The target is a type II toxin-antitoxin system HicA family toxin from Chloroflexota.

Target sequence: MSRLPLCSSAEIVRALQRAGFRKAHSSGSHQTMEKQIGGRTITTVVPLGKREVPRGTLRGILRLAEMSQVEFRKHLRS

Starting nanobody, numbered sequentially along the chain: QVQLQESGGGLVQAGSSLRLACAATGSISSMNLMGWYRQAPGKQRGMVAIILNPGFATYADSVKGRFTISRDNAKNTVYLQMNSLKPEDTATYYCHAERYLDLDSDSDVEYYWGQGTQVTVSS

Predicted starting complex, target first:
Amino acid sequence: MSRLPLCSSAEIVRALQRAGFRKAHSSGSHQTMEKQIGGRTITTVVPLGKREVPRGTLRGILRLAEMSQVEFRKHLRS
Amino acid sequence: QVQLQESGGGLVQAGSSLRLACAATGSISSMNLMGWYRQAPGKQRGMVAIILNPGFATYADSVKGRFTISRDNAKNTVYLQMNSLKPEDTATYYCHAERYLDLDSDSDVEYYWGQGTQVTVSS
């Protein structure tokens, strides 16, 4: 059984970019990420500057990104 | 057994503001995700605003810049400040929460919904 990995902010942003998300609005504390699918916009948000994002937070980031954990892990390895 | 109770809805004129509140019967600090959805008659329920623990928010395009979600863990309450209301915002607004029971599973989630509060915006 695969565990949801511990990831930095930068790793999460990069994996989302590999999945087709682009950076949108940013504050000092978080980065909004957006992806267009079928004429709608999917939006998620990533806390910035974290060496280790809590797994519960990552789980929510992926929920908003409409991304399975299997799909996310594929983009971490790319 | 968390229960969510919405308040603050009503009938207002276009351009007005309203503040919705969602009180929980337990600590909201354990909720990984909380937010507001809305449903107009004949439409599907759609996301309005979501806030992740510890406090990062995202919004539907139609409400960006007008609506603000916030959470107050000490009061176990999530708020939706709705400014510059339009007739198109007319809907039943539902509070929503998710708790992830197994972080290694996409499907082991407790889902919670409030009963809804009506917001009606007249021209």
């Amino acid at each position: 059984m695969s565990r949801l990995p511990l990831c930095s902010s930068a790793e999460i942003v990069r994996a989302l970019q590999r999945a087709g998300f682009r950076k949108a609005h940013s504050s000092g504390s978080h980065q909004t990420m957006e992806k267009q699918i079928g004429g709608r916009t999917i939006t998620t948000v990533v806390p910035l500057g974290k060496r280790e994002v809590p797994r519960g937070t990552l789980r929510g980031i992926l929920r908003l990104a409409e991304m399975s954990q299997v799909e996310f892990r594929k983009h971490l390895r790319s | 057994q968390v229960q969510l109770q919405e308040s603050g809805g009503g009938l207002v004129q276009a351009g007005s503001s309203l503040r919705l509140a969602c009180a929980a019967t337990g600590s909201i600090s354990s909720m990984n995700l909380m937010g507001w959805y809305r449903q107009a008659p004949g439409k599907q329920r759609g996301m309005v605003a979501i806030i992740l623990n510890p406090g990062f928010a995202t919004y539907a395009d139609s409400v960006k810049g007008r609506f603000t979600i916030s959470r107050d863990n000490a009061k176990n309450t999530v708020y939706l400040q709705m400014n510059s209301l339009k007739p198109e915002d007319t809907a039943t607004y539902y509070c929503h929460a998710e708790r992830y029971l197994d972080l290694d599973s996409d499907s082991d989630v407790e889902y919670y919904w409030g009963q809804g509060t009506q917001v009606t915006v007249s021209s």

All structures and binding effects here are computational predictions, and none comes from an experiment.

## Candidate 1: L103E

In the binder's CDR3, L103 lies against target R55, G56 and R59, and makes a backbone hydrogen bond to target Q69. Replacing it with glutamate gives a predicted loss, so the starting design remains the parent.

E103 finds no stable partner, and binder L52, N53 and D106 lose contacts too. Despite the nearby arginines, this site seems to reward nonpolar packing over an added negative charge.

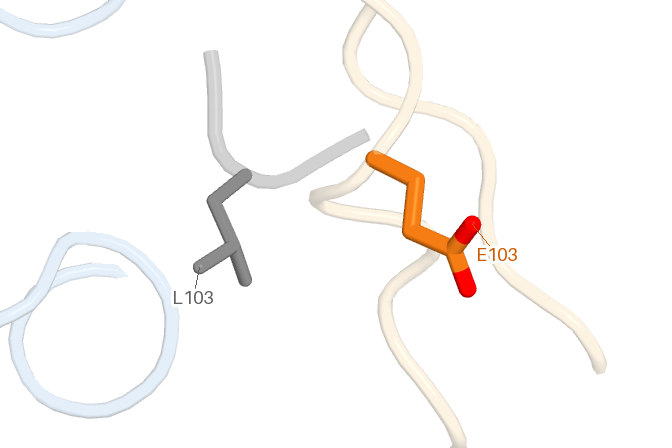
L103E, with the old binder overlaid on the new pose, in the close-up colours of gray for the old side chain, orange for the new and blue for target residues, though none is near enough to draw here. In every panel, a dashed line is a polar contact in that particular model; the description keeps to bonds found in a majority of the models.

## Candidate 2: L103F

The same leucine, resting on target R55, G56 and R59, becomes phenylalanine. This candidate ranks lower than the parent.

F103 only grazes R55, and binder D104 loses its salt bridge to that arginine. Hydrophobicity alone is apparently insufficient: a rigid ring may not fit where a branched leucine does.

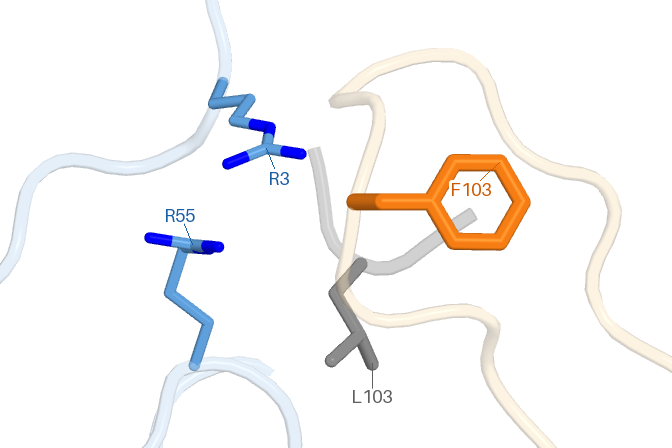
L103F near target R3 and R55, with the old binder overlaid on the new pose.

## Candidate 3: Y100F

CDR3 residue Y100 sits against target R59 and G60, and the mutation removes its hydroxyl. The result is a predicted gain, and Y100F is carried forward.

F100 keeps both contacts and also reaches target R63. The plain ring probably settles better against the nonpolar parts of the arginines. The contacts of binder L52 with target I61 and binder N53 with target T57 disappear, as in both earlier candidates, so their loss need not lower the ranking.

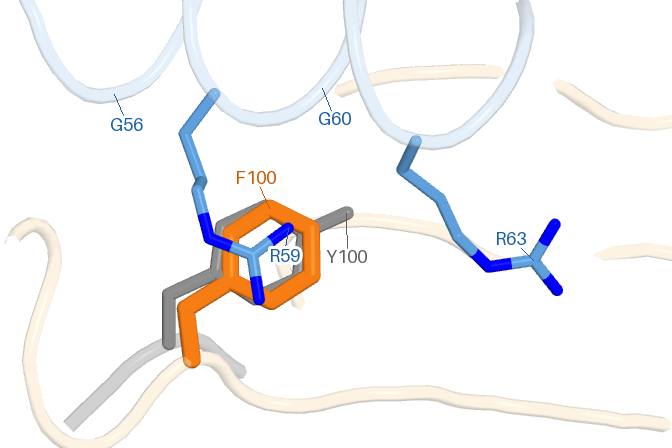
Y100F beside target G56, R59, G60 and R63.

## Candidate 4: T58V

In the parent, CDR2 residue T58 touches target T43 and L64. Valine, which has a methyl in place of the hydroxyl, ranks higher and joins Y100F in the new parent.

V58 adds contacts with target T44 and V45. Since the shape hardly changes, the likely benefit is a fully nonpolar side chain where a target strand meets a helix.

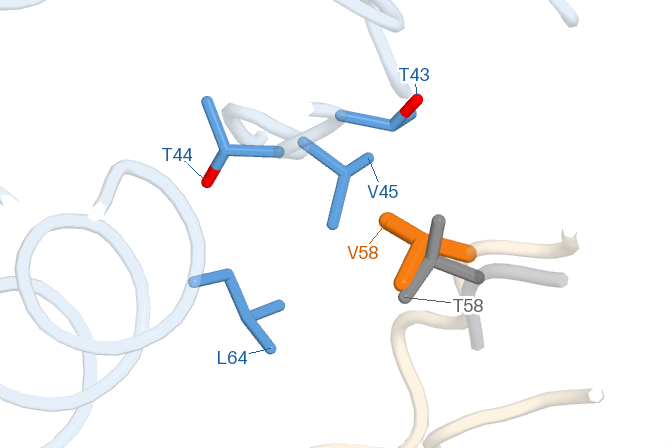
T58V among target T43, T44, V45 and L64.

## Candidate 5: L33E

Binder L33, in CDR1, leans on target R63. Glutamate here brings a large predicted loss.

E33 still touches R63 and even forms a salt bridge with it, so the contacts alone do not explain the result. Binder E98 already pairs with that arginine, and a second acid may cost more in lost hydration and charge repulsion than it returns.

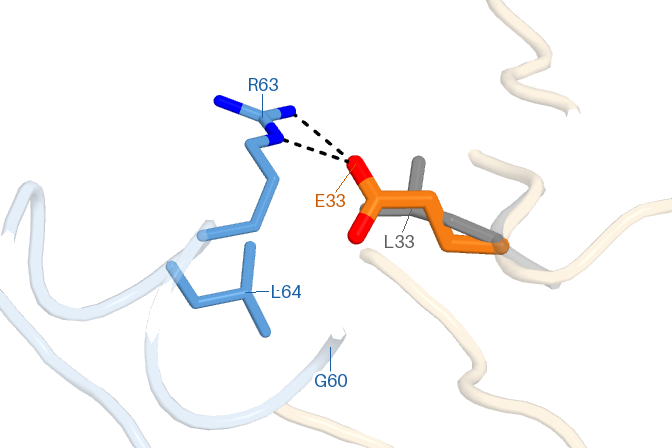
L33E with target G60, R63 and L64.

## Candidate 6: S105F

S105 in CDR3 forms a backbone hydrogen bond with target R59. With phenylalanine in its place, the design ranks far lower.

F105 preserves that bond and touches target M1, but binder F100 loses target R63, and binder L103 loses target R55 and R59. The bulky ring probably distorts the loop at its neighbours' expense.

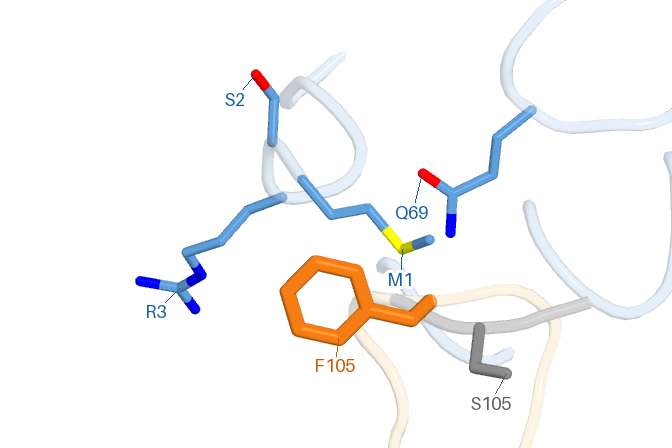
S105F near target M1, S2, R3 and Q69.

## Candidate 7: D104T

CDR3 residue D104 rests against target R3, hydrogen-bonds to the backbone of target L4 and forms a salt bridge with target R55. Changing it to threonine produces a predicted loss.

T104 retains only the R3 contact, and a new hydrogen bond between binder D106 and target Q69 does not compensate. Either the missing salt bridge or the missing L4 bond could be responsible.

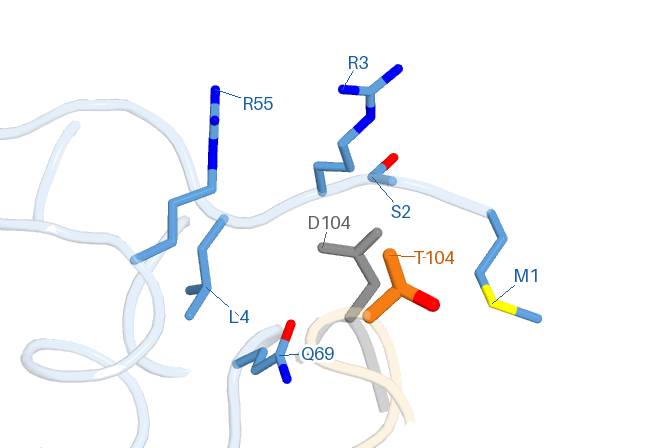
D104T with target M1, S2, R3, L4, R55 and Q69.

## Candidate 8: D104N

The same aspartate, which engages target R3, L4 and R55, now becomes its neutral counterpart, asparagine. The ranking is essentially unchanged, and the parent keeps D104.

N104 gives up the salt bridge but holds the R3 contact and the bond to the L4 backbone. Comparison with threonine suggests that this hydrogen bond, and the shape that allows it, matter more than the charge.

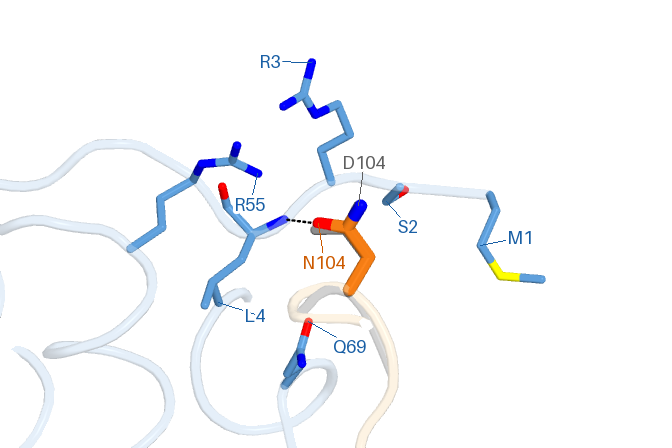
D104N with target M1, S2, R3, L4, R55 and Q69.

## Candidate 9: L103D

Aspartate replaces binder L103, which contacts target R55, G56, R59 and Q69. The candidate ranks below the parent.

D103 keeps R55, G56 and the backbone bond to Q69 but loses R59, while binder D104 loses its bond to target L4. With both acids and an aromatic ring faring worse, leucine's combination of shape and nonpolar surface appears to be what suits this position.

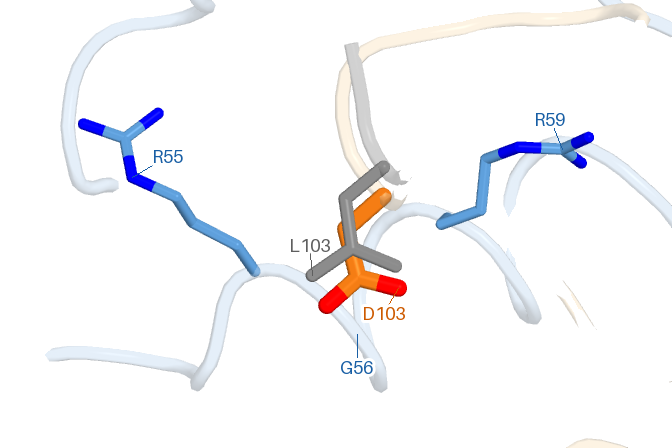
L103D beside target R55, G56 and R59.

## Candidate 10: F56L

CDR2 residue F56 lies across target H30, V45 and P47. Substituting leucine yields a predicted gain, and the parent now carries F56L/T58V/Y100F.

L56 touches the same residues, so the contacts offer no direct explanation. A smaller, more adaptable hydrophobic side chain may fit this patch better than a flat ring.

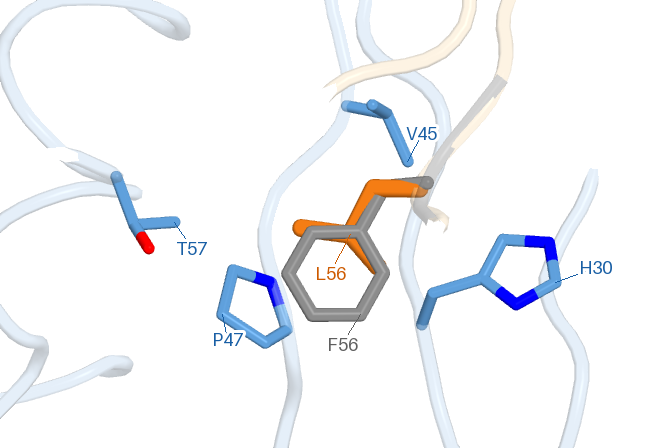
F56L with target H30, V45, P47 and T57.

## Candidate 11: V58I

Binder V58 nestles against target T43, T44, V45 and L64, and isoleucine extends it by one carbon. The two designs rank about level, so valine stays.

I58 has the same partners. The site seems to have room for the extra carbon without rewarding it.

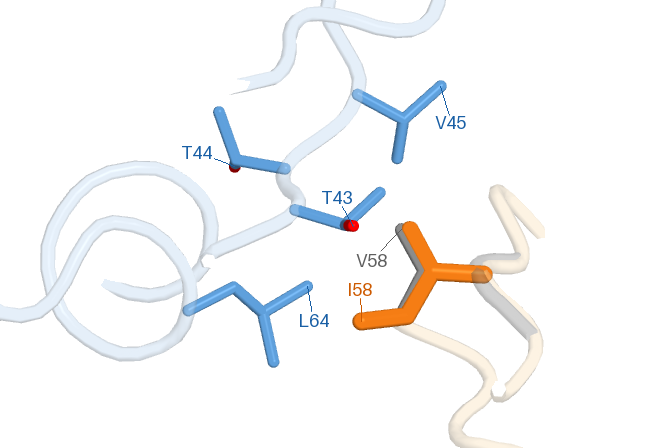
V58I among target T43, T44, V45 and L64.

## Candidate 12: D106Y

D106 in CDR3 touches target S68 and Q69, hydrogen-bonds to Q69's backbone and side chain, and makes a backbone hydrogen bond with target R59. Tyrosine here is a predicted loss.

Y106 stays against S68 and Q69 but makes none of those bonds. Binder D102 picks up a backbone bond to R59, while binder L103 loses R59 and Q69. The short aspartate probably anchors the loop in a way the larger ring cannot.

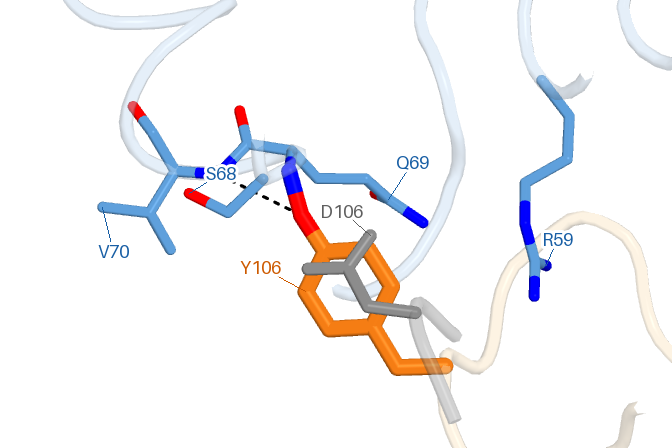
D106Y with target R59, S68, Q69 and V70.

## Candidate 13: N53E

CDR2 residue N53 only brushes target T57 in the parent. Glutamate makes no appreciable difference to the ranking and is not retained.

E53 is just as loosely associated with T57, suggesting that this side chain contributes little to the interface.

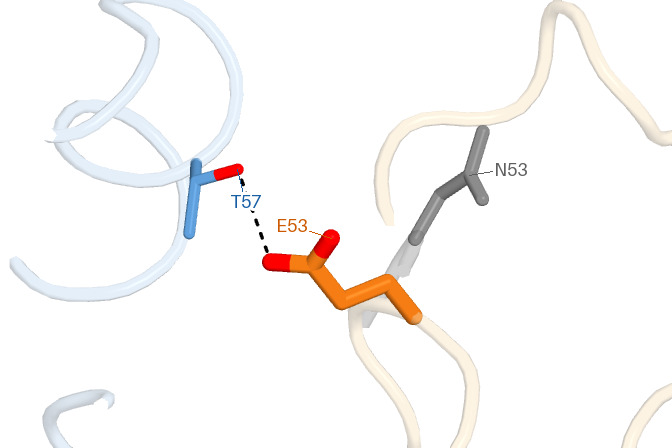
N53E near target T57.

## Candidate 14: V58N

Asparagine replaces binder V58 amid target T43, T44, V45 and L64. This design ranks lower.

N58 keeps those contacts and adds hydrogen bonds to T43's backbone and side chain, while binder framework residue K64 loses its salt bridge to target E34. Threonine and asparagine both trail valine, and isoleucine matches it, so the new bonds probably fail to repay the cost of burying a polar group.

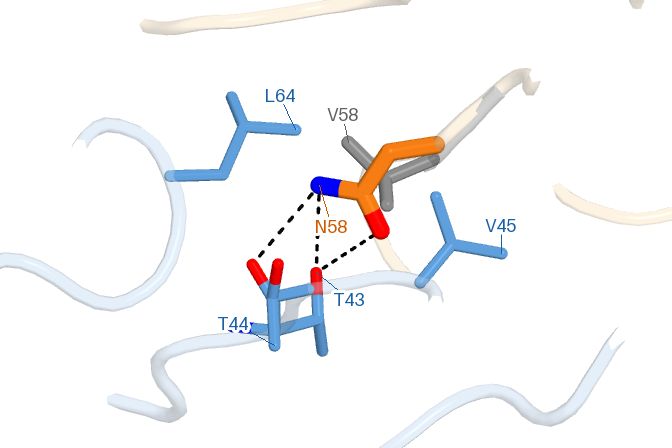
V58N among target T43, T44, V45 and L64.

## Candidate 15: L56R

Binder L56, set against target H30, V45 and P47, becomes arginine. The predicted loss is large.

R56 hydrogen-bonds to target S29 and H30 and still touches V45, but leaves P47. Binder E98 gains packing against target R63, while binder L52 loses the target I61 contact it has in this parent. A long, charged side chain is probably a poor match for the largely nonpolar patch.

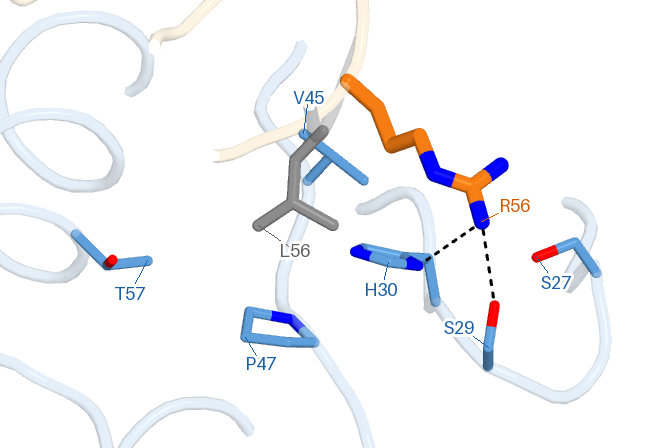
L56R with target S27, S29, H30, V45, P47 and T57.

## Candidate 16: L56M

Methionine takes the place of L56 on the same target surface of H30, V45 and P47. It ranks about even with the parent, which keeps leucine.

M56 preserves these contacts and adds target V46. Flexible, nonaromatic hydrophobic side chains seem to suit the site, with no evident benefit from the longer reach.

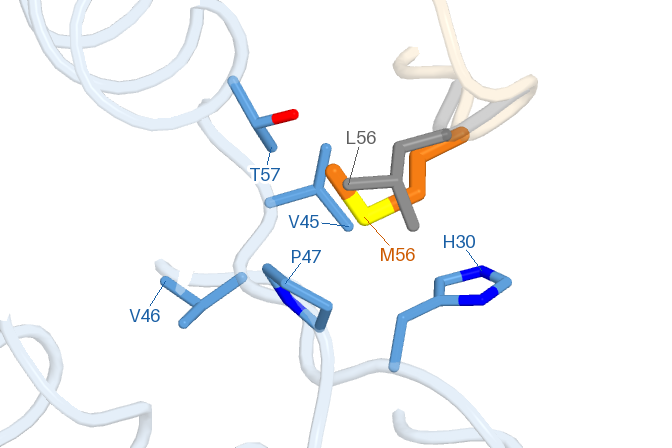
L56M with target H30, V45, V46, P47 and T57.

## What the predictions favor

The best design overall is F56L/T58V/Y100F. It ranks far higher than the start, and its interface is predicted with confidence.

Final sequence: QVQLQESGGGLVQAGSSLRLACAATGSISSMNLMGWYRQAPGKQRGMVAIILNPGLAVYADSVKGRFTISRDNAKNTVYLQMNSLKPEDTATYYCHAERFLDLDSDSDVEYYWGQGTQVTVSS

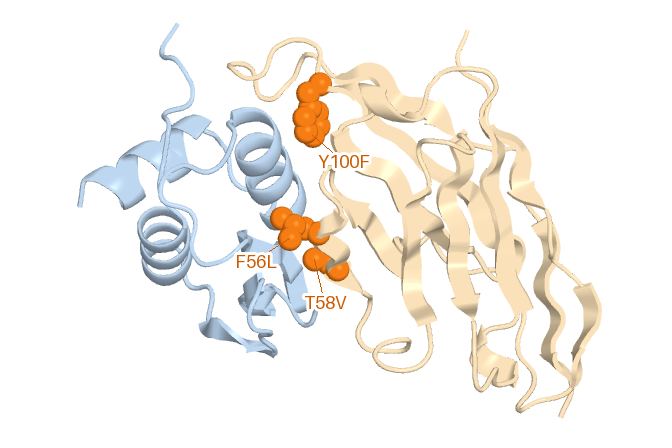
The whole final complex, with the target in pale blue, the binder in pale orange and the side chains that differ from the start as orange spheres.

In CDR2, the predictions favor moderately sized nonpolar side chains: leucine or methionine at 56 against target H30, V45 and P47, and valine or isoleucine at 58 against target T43 to V45 and L64. Along the target helix spanning R55 to L64, they favor leucine at binder positions 33 and 103 and phenylalanine at 100. Binder I50 and L52 also lie on this helix, and binder Y37 and E98 make polar bonds to target R63, although these positions are not varied here.

The rest of CDR3 does best with small polar residues: aspartate or asparagine at 104 to reach the target L4 backbone, serine at 105, and aspartate at 106 to engage target R59 and Q69.

The predictions argue against acids at binder positions 33 and 103, aromatic rings at 103, 105 and 106, threonine at 104, polar side chains at 58 and arginine at 56. On this target, a new salt bridge or hydrogen bond is not expected to help when it displaces a well-fitting nonpolar side chain.